Side-chain changes in a minibinder against heat shock protein 15

The site considered here on heat shock protein 15, a bacterial RNA-binding protein, is a helix and its neighbouring loops, where a few nonpolar side chains lie among many polar and charged ones, arginine in particular. Water solvates such a surface well, so a binder has to repay the cost of displacing it through some combination of packing, hydrogen bonds and charge pairing.

The target sequence is: MKNNMDAKNQGLAKIRLDKWLWAARFYRTRTLAKQAIESGRVHYGGSRVKTSKEISVGDELTIRQGSATAMTEKTVLVEALTAQRGNATAAEVLYSETKESEERRAYYAEQRKLANLARPDNKPNKKERRDLQRFKSSQD

The starting design, a minibinder of 64 residues, is: NSEKYMKRYLELLRKYIKEAIKMVKEDPENRDMTFADFMAVVELKKDKAELELKDEIEEEEANQ

Predicted complex (target, then binder):
Amino acid sequence: MKNNMDAKNQGLAKIRLDKWLWAARFYRTRTLAKQAIESGRVHYGGSRVKTSKEISVGDELTIRQGSATAMTEKTVLVEALTAQRGNATAAEVLYSETKESEERRAYYAEQRKLANLARPDNKPNKKERRDLQRFKSSQD
Amino acid sequence: NSEKYMKRYLELLRKYIKEAIKMVKEDPENRDMTFADFMAVVELKKDKAELELKDEIEEEEANQ
């Protein structure tokens, strides 16, 4: 009588967080998903959780991805559950990123772009040269 | 002092790297793990060791 150990059913009430992260394609393998949870890269409602944690539709997750020098962070609402890992399109329907999270990522992406333009050996395009020229002439 | 924490960090890291090696050997789910995947696990184990050390330091400071 293990009603929810088998991930074949479409009407899942809850699922293990590590399996869901893998199914949603946040991590390439379940092992990586489990290790990310254990390592504090994934928070549930702002708190660390065990790899045995189960989640449901409507739960909020904060997920950090990338290297120590290029970490990104998304906050997502769980929209659907599945035990199967489909393609990228199938994964996209499993969650939605919060508006605040989208805005935060866009802000930091713009900041990295501007910092990259400021490097001495960067080769800017025409628009970027105009922006840089305007900045230089304002320092007169 | 910093020497105490360095020794503790290395102890934690050794423990977690041993765990990573054991997972590769013992879990059939990991049979097809690439070297890149293993290095990602190692990077996460570094994060885990740092996190545990941070928790231990915070606990010590709370008891002072």

All the structures and binding effects described here are computed, and none has been measured. In the starting model the binder meets the target mainly through its second helix. Each candidate is made from the working design, the best sequence up to that point, and is compared with it.

Candidate 1. The mutation is leucine 44 to lysine, in the binder's second helix. Leu44 lies against Gln35, Ala36, Ser39 and Arg41 of the target and shares a backbone hydrogen bond with Ser39. For this variant, the predicted affinity declines. The model finds no dependable placement for the binder, so there are no new contacts to interpret. Probably a charged amine is costly to bury where the leucine sits, and Leu44 stays.

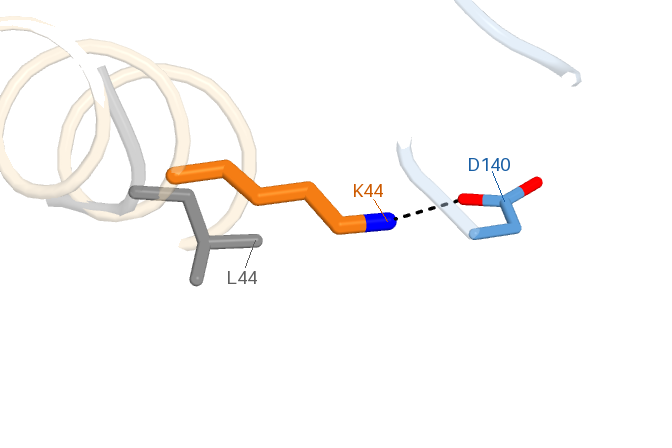
Leucine 44 to lysine, with the old binder laid onto the new pose, showing the old side chain in gray, the new one in orange and the target's Asp140 in blue. These views use one predicted model apiece and draw its polar contacts as dashes; the text follows the consensus of the predictions, so the two can differ.

Candidate 2. Here the change is aspartate 37 to glutamate, earlier in the same helix. Asp37 rests against the target's Arg28 and forms a salt bridge with it. Upon this mutation, the complex is predicted to form less readily, and its geometry becomes uncertain. Since the charge is unchanged, the extra methylene may carry the carboxylate past its best position for pairing. The aspartate is retained.

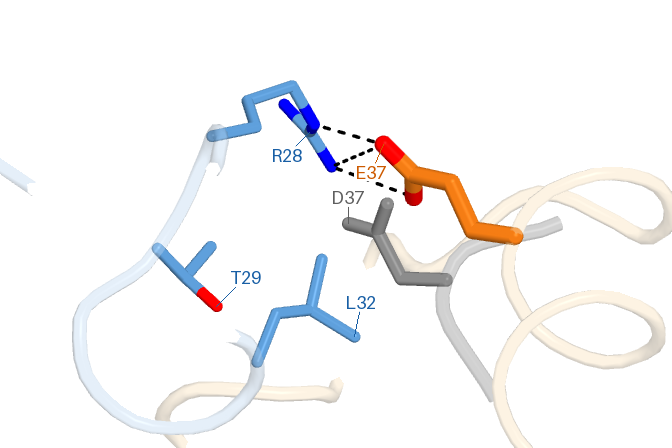
Aspartate 37 to glutamate, with the target's Arg28, Thr29 and Leu32.

Candidate 3. The mutation of leucine 44 to arginine replaces the binder side chain that covers the target's Gln35, Ala36, Ser39 and Arg41. Modelled binding deteriorates relative to the working design, and no reliable arrangement of the two chains emerges. Arginine, like lysine, has an aliphatic stem, but its charged tip would presumably lose water and come close to the target's own Arg41. The mutation is dropped.

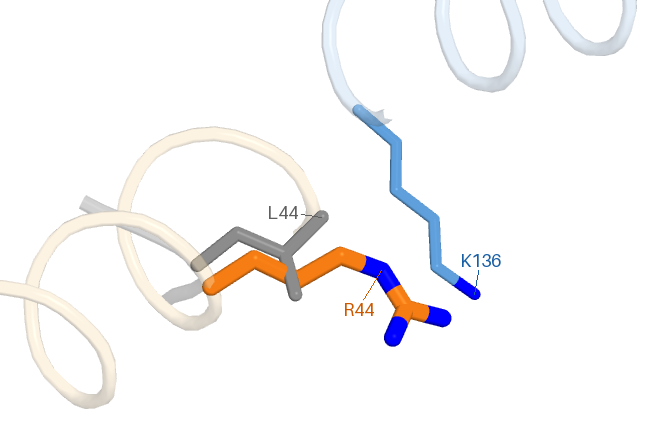
Leucine 44 to arginine, with the old binder laid onto the new pose and the target's Lys136 drawn.

Candidate 4. Two mutations come together, asparagine 30 to glutamine in the binder's loop and glutamate 43 to alanine in its second helix. Asn30 sits against the target's Thr31 and hydrogen bonds to it, while Glu43 only grazes the target's Arg41 and Ala68. In the prediction, the pair appears to impair binding, leaving the docking unresolved. A longer amide could spoil the hydrogen bond, or losing an acid could weaken attraction to Arg41, but the effects cannot be separated. Neither mutation is kept.

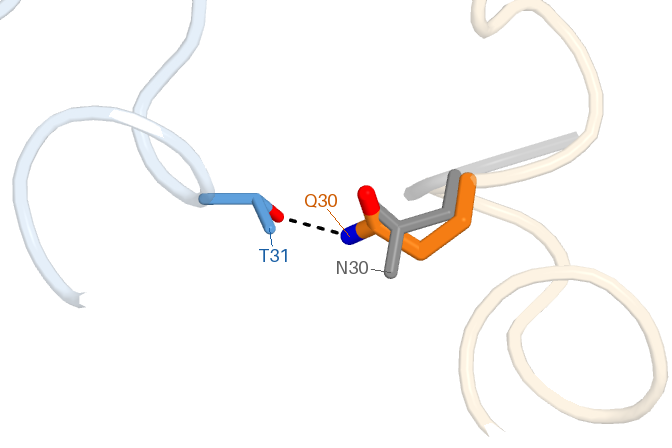
Asparagine 30 to glutamine, with the target's Thr31.

Candidate 5. With aspartate 37 to asparagine, an amide replaces the binder carboxylate that pairs with the target's Arg28. For this variant, the computed affinity falls, and the binder has no well-defined position. Asparagine keeps the size and gives up the charge, whereas glutamate does the reverse. Together they suggest that the position needs both a negative charge and a short reach, and Asp37 remains.

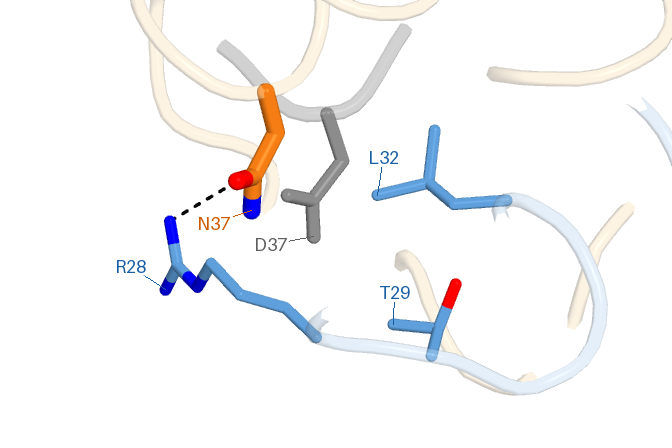
Aspartate 37 to asparagine, with the target's Arg28, Thr29 and Leu32.

Candidate 6. The mutation is leucine 51 to aspartate, farther along the second helix, where Leu51 leans on the target's Arg48. Upon this change, the complex is expected to form less readily. The model is too uncertain to show any new salt bridge. An acid beside an arginine looks attractive, but arginine also offers methylenes and a flat face for packing, which leucine may use better. Aspartate is a poor helix former as well. The working design is unchanged.

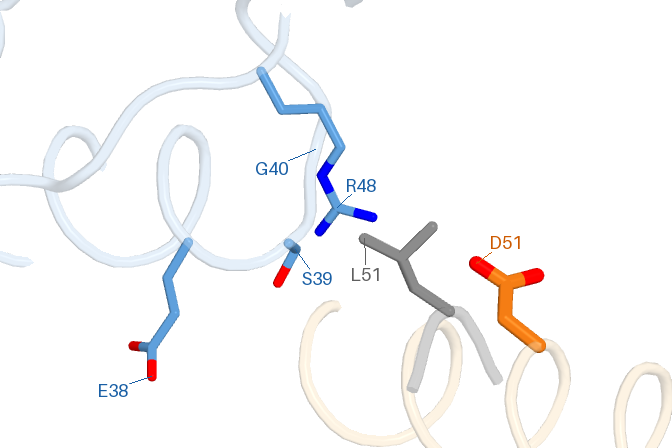
Leucine 51 to aspartate, with the target's Glu38, Ser39, Gly40 and Arg48.

Candidate 7. Changing leucine 51 to glutamate puts a longer acid at the same contact with the target's Arg48. Predicted binding deteriorates against the working design, again without a trustworthy geometry. Glutamate reaches farther than aspartate and is more comfortable in a helix, so the likelier common cause is the loss of leucine's nonpolar packing. Leu51 stays.

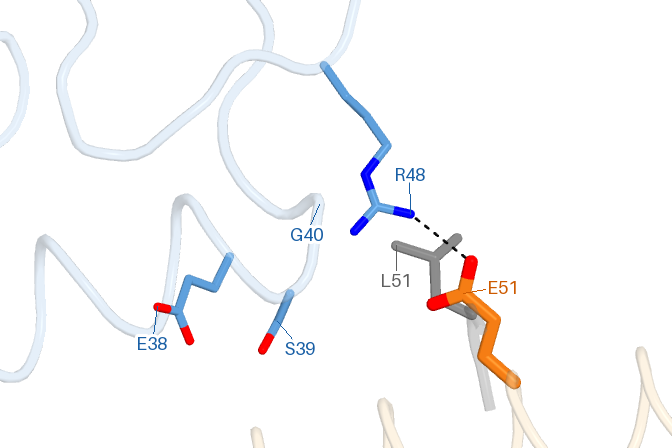
Leucine 51 to glutamate, with the target's Glu38, Ser39, Gly40 and Arg48.

Candidate 8. This candidate combines tyrosine 16 to glutamate in the first helix with alanine 40 to glutamate in the second. Tyr16 has no lasting contact with the target, and Ala40 just brushes the target's Leu32. Together the mutations appear to improve modelled binding. Glu40 now packs against Leu32, Glu16 remains out of steady contact, and the binder's Met23 gains packing against the target's Thr31. The methylenes of Glu40 may cover Leu32 better than a methyl group can, and added negative charge may suit this basic site, but neither mutation is tested alone. Both enter the working design.

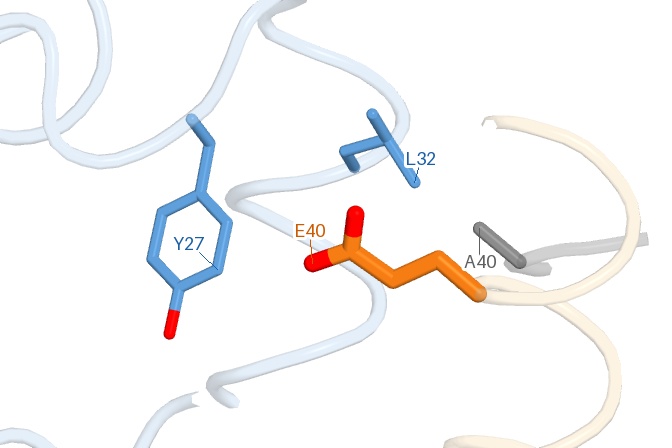
Alanine 40 to glutamate, with the target's Tyr27 and Leu32.

Candidate 9. The mutations are valine 41 to aspartate and leucine 51 to lysine, both in the second helix. Val41 makes glancing contact with the target's Leu32, and Leu51 lies against its Arg48. For the double variant, the predicted affinity declines sharply, and the binder cannot be placed with any assurance. A carboxylate beside Leu32 and a positive charge beside Arg48 are both plausible liabilities, though their shares are unknown. Both are discarded.

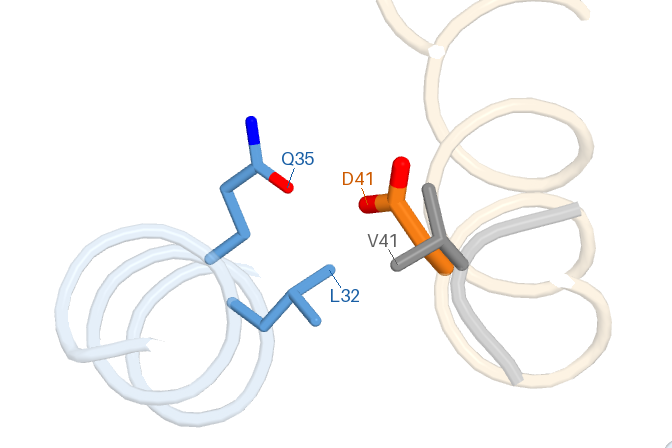
Valine 41 to aspartate, with the old binder laid onto the new pose and the target's Leu32 and Gln35 drawn.

Candidate 10. The change is methionine 23 to glutamine in the first helix, where Met23 of the working design rests on the target's Thr31. Upon this mutation, the complex is predicted to form less readily. Gln23 gives up that packing and hydrogen bonds to the target's Gln35. A bond between two amides that water already satisfies often gains little, and here it probably fails to repay the lost nonpolar contact. Met23 is kept.

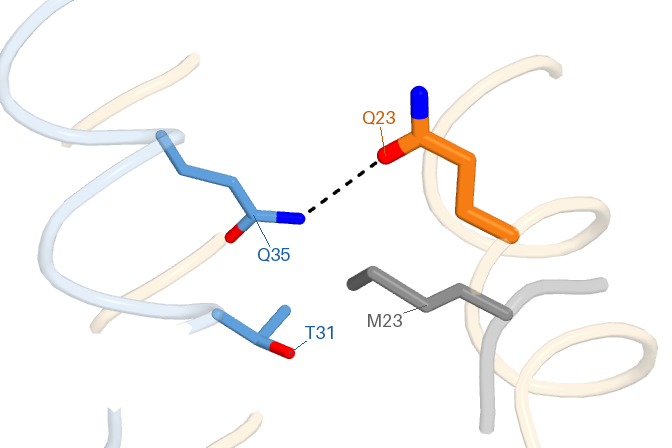
Methionine 23 to glutamine, with the target's Thr31 and Gln35.

Candidate 11. With leucine 51 to phenylalanine, an aromatic ring replaces the binder's aliphatic contact with the target's Arg48. Computed binding deteriorates greatly relative to the working design, and no credible docking results. Rings can stack on arginine, but this one may be too bulky or rigid for the space. Taken with the charged replacements, the result suggests that leucine's shape matters along with its hydrophobicity. The leucine remains.

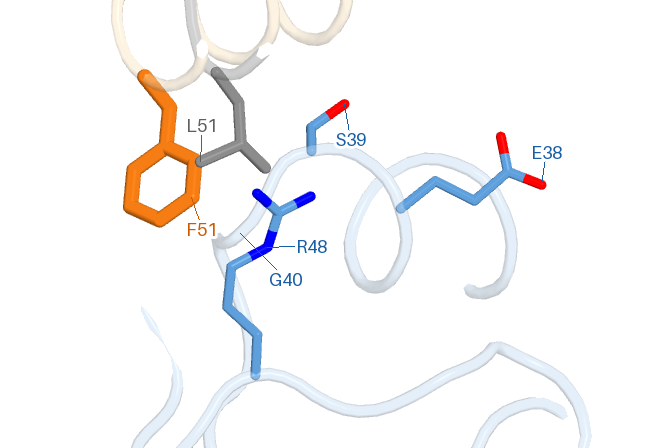
Leucine 51 to phenylalanine, with the target's Glu38, Ser39, Gly40 and Arg48.

Candidate 12. The mutation of aspartate 47 to glutamate lengthens a second-helix acid that forms a salt bridge with the target's Arg41. In the prediction, it appears to improve binding. Glu47 keeps the salt bridge, while elsewhere the binder's Asp37 loses its packing against the target's Arg28, so the contacts do not explain the gain. An easier reach to Arg41 or glutamate's greater helix propensity may contribute. Glu47 is carried forward, in contrast to the same substitution at position 37.

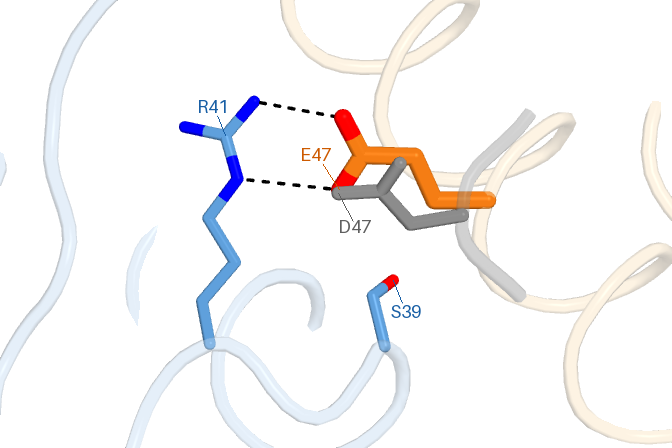
Aspartate 47 to glutamate, with the target's Ser39 and Arg41.

Candidate 13. Leucine 44 to arginine now comes up in a more acidic working design. Leu44 still covers the target's Gln35, Ala36, Ser39 and Arg41, with the backbone hydrogen bond to Ser39. For this variant, the modelled affinity drops steeply, and the binding mode is uncertain. The added acids apparently do not offset the cost of putting a large cation in so enclosed a place. Leu44 is retained.

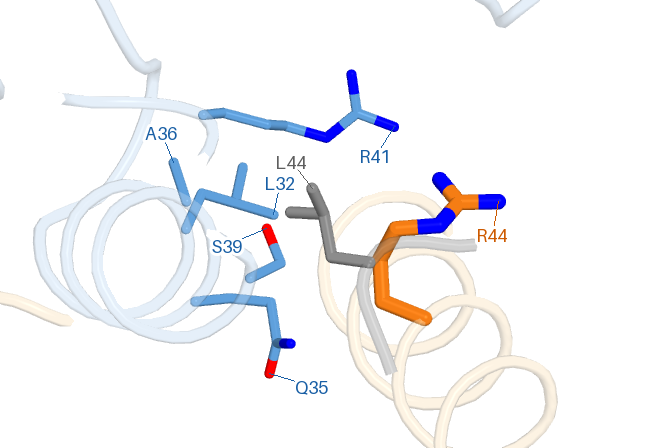
Leucine 44 to arginine, with the target's Leu32, Gln35, Ala36, Ser39 and Arg41.

Candidate 14. The mutation is lysine 25 to glutamine, at a first-helix position with no persistent target contact. Upon this change, the complex is expected to form about as readily as before. Gln25 does not engage the target either, which suggests that this side chain faces solvent and that its charge matters little. The working design keeps Lys25.

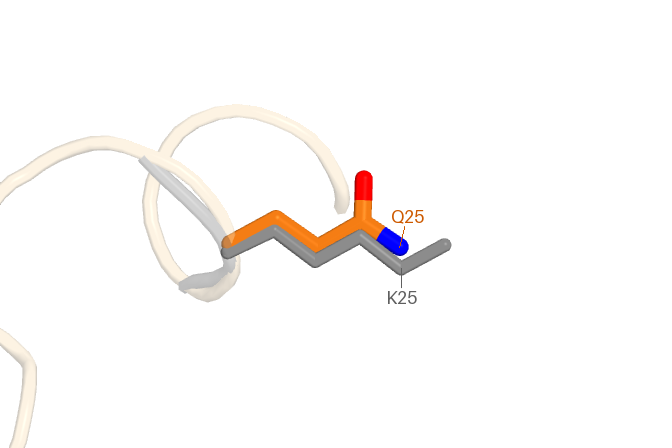
Lysine 25 to glutamine, with no target residue close enough to be drawn.

Candidate 15. Changing valine 41 to leucine enlarges a second-helix side chain that only skims the target's Leu32 and Gln35. Predicted binding improves greatly over the working design. Leu41 now packs against Gln35, beside the patch covered by the binder's Leu44. Its extra reach probably closes a gap without burying a charge, as aspartate might, and leucine also suits a helix better than the beta-branched valine. The mutation is adopted.

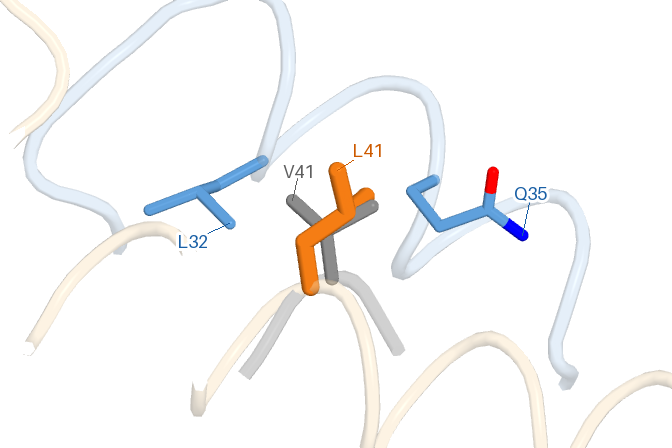
Valine 41 to leucine, with the target's Leu32 and Gln35.

Candidate 16. The mutation is lysine 48 to leucine, in the second helix. Lys48 lies along the target's Glu38 and Ser39 and forms a salt bridge with Glu38. The substitution appears to impair computed binding severely, and the model no longer settles on a clear complex. Leucine might mimic some of the lysine's packing, but it cannot pair with Glu38 and may leave that carboxylate shielded from water without a partner. Lys48 stays.

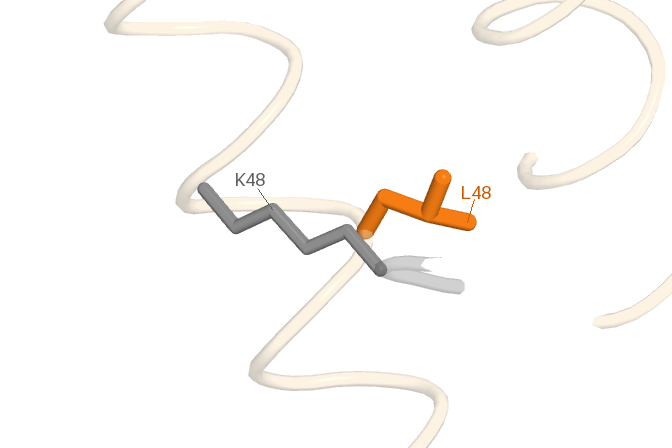
Lysine 48 to leucine, with the old binder laid onto the new pose and no target residue close enough to be drawn.

The best design overall is candidate 15, which carries tyrosine 16 to glutamate, alanine 40 to glutamate, valine 41 to leucine and aspartate 47 to glutamate. It is predicted to bind far better than the start, and its interface is modelled with confidence.

Its sequence is: NSEKYMKRYLELLRKEIKEAIKMVKEDPENRDMTFADFMELVELKKEKAELELKDEIEEEEANQ

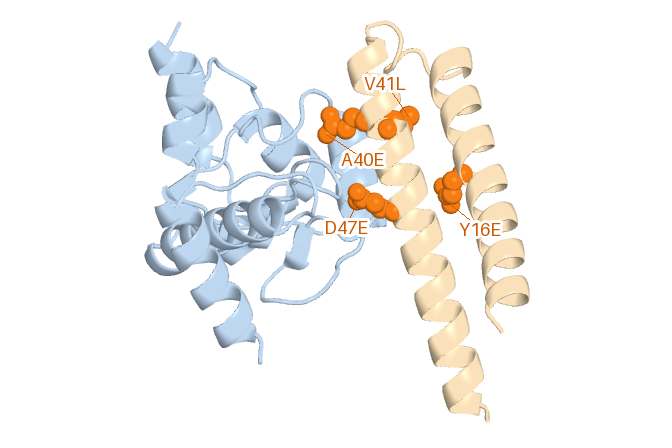
The whole final complex, with the target in pale blue, the binder in pale orange and the side chains that differ from the start as orange spheres.

For this target, the predictions favor a binder helix with an aliphatic centre and matched charges around it. At the centre, the binder's Leu41 and Leu44 cover the target's Gln35, with Leu44 extending to Ala36 and Arg41. Around them, the models prefer a short acid at binder position 37 for the target's Arg28, a longer acid at 47 for Arg41, lysine at 48 for Glu38 and leucine at 51 against Arg48. Methionine is preferred to glutamine at binder position 23.

Other features have less direct support. The binder's Glu40, against the target's Leu32, is favored only as a pair with Glu16, and its Asn30, hydrogen bonded to the target's Thr31, is never changed alone. Binder residues Lys45 and Asp55 engage the target's Gln35 and Arg48 respectively, but are never varied.

The predictions argue against a positive charge at binder position 44, an acid or a phenylalanine at 51, a longer or neutral side chain at 37, and the loss of the lysine at 48. Even on this arginine-rich surface, they favor choosing each side chain for its length and shape as much as for its charge.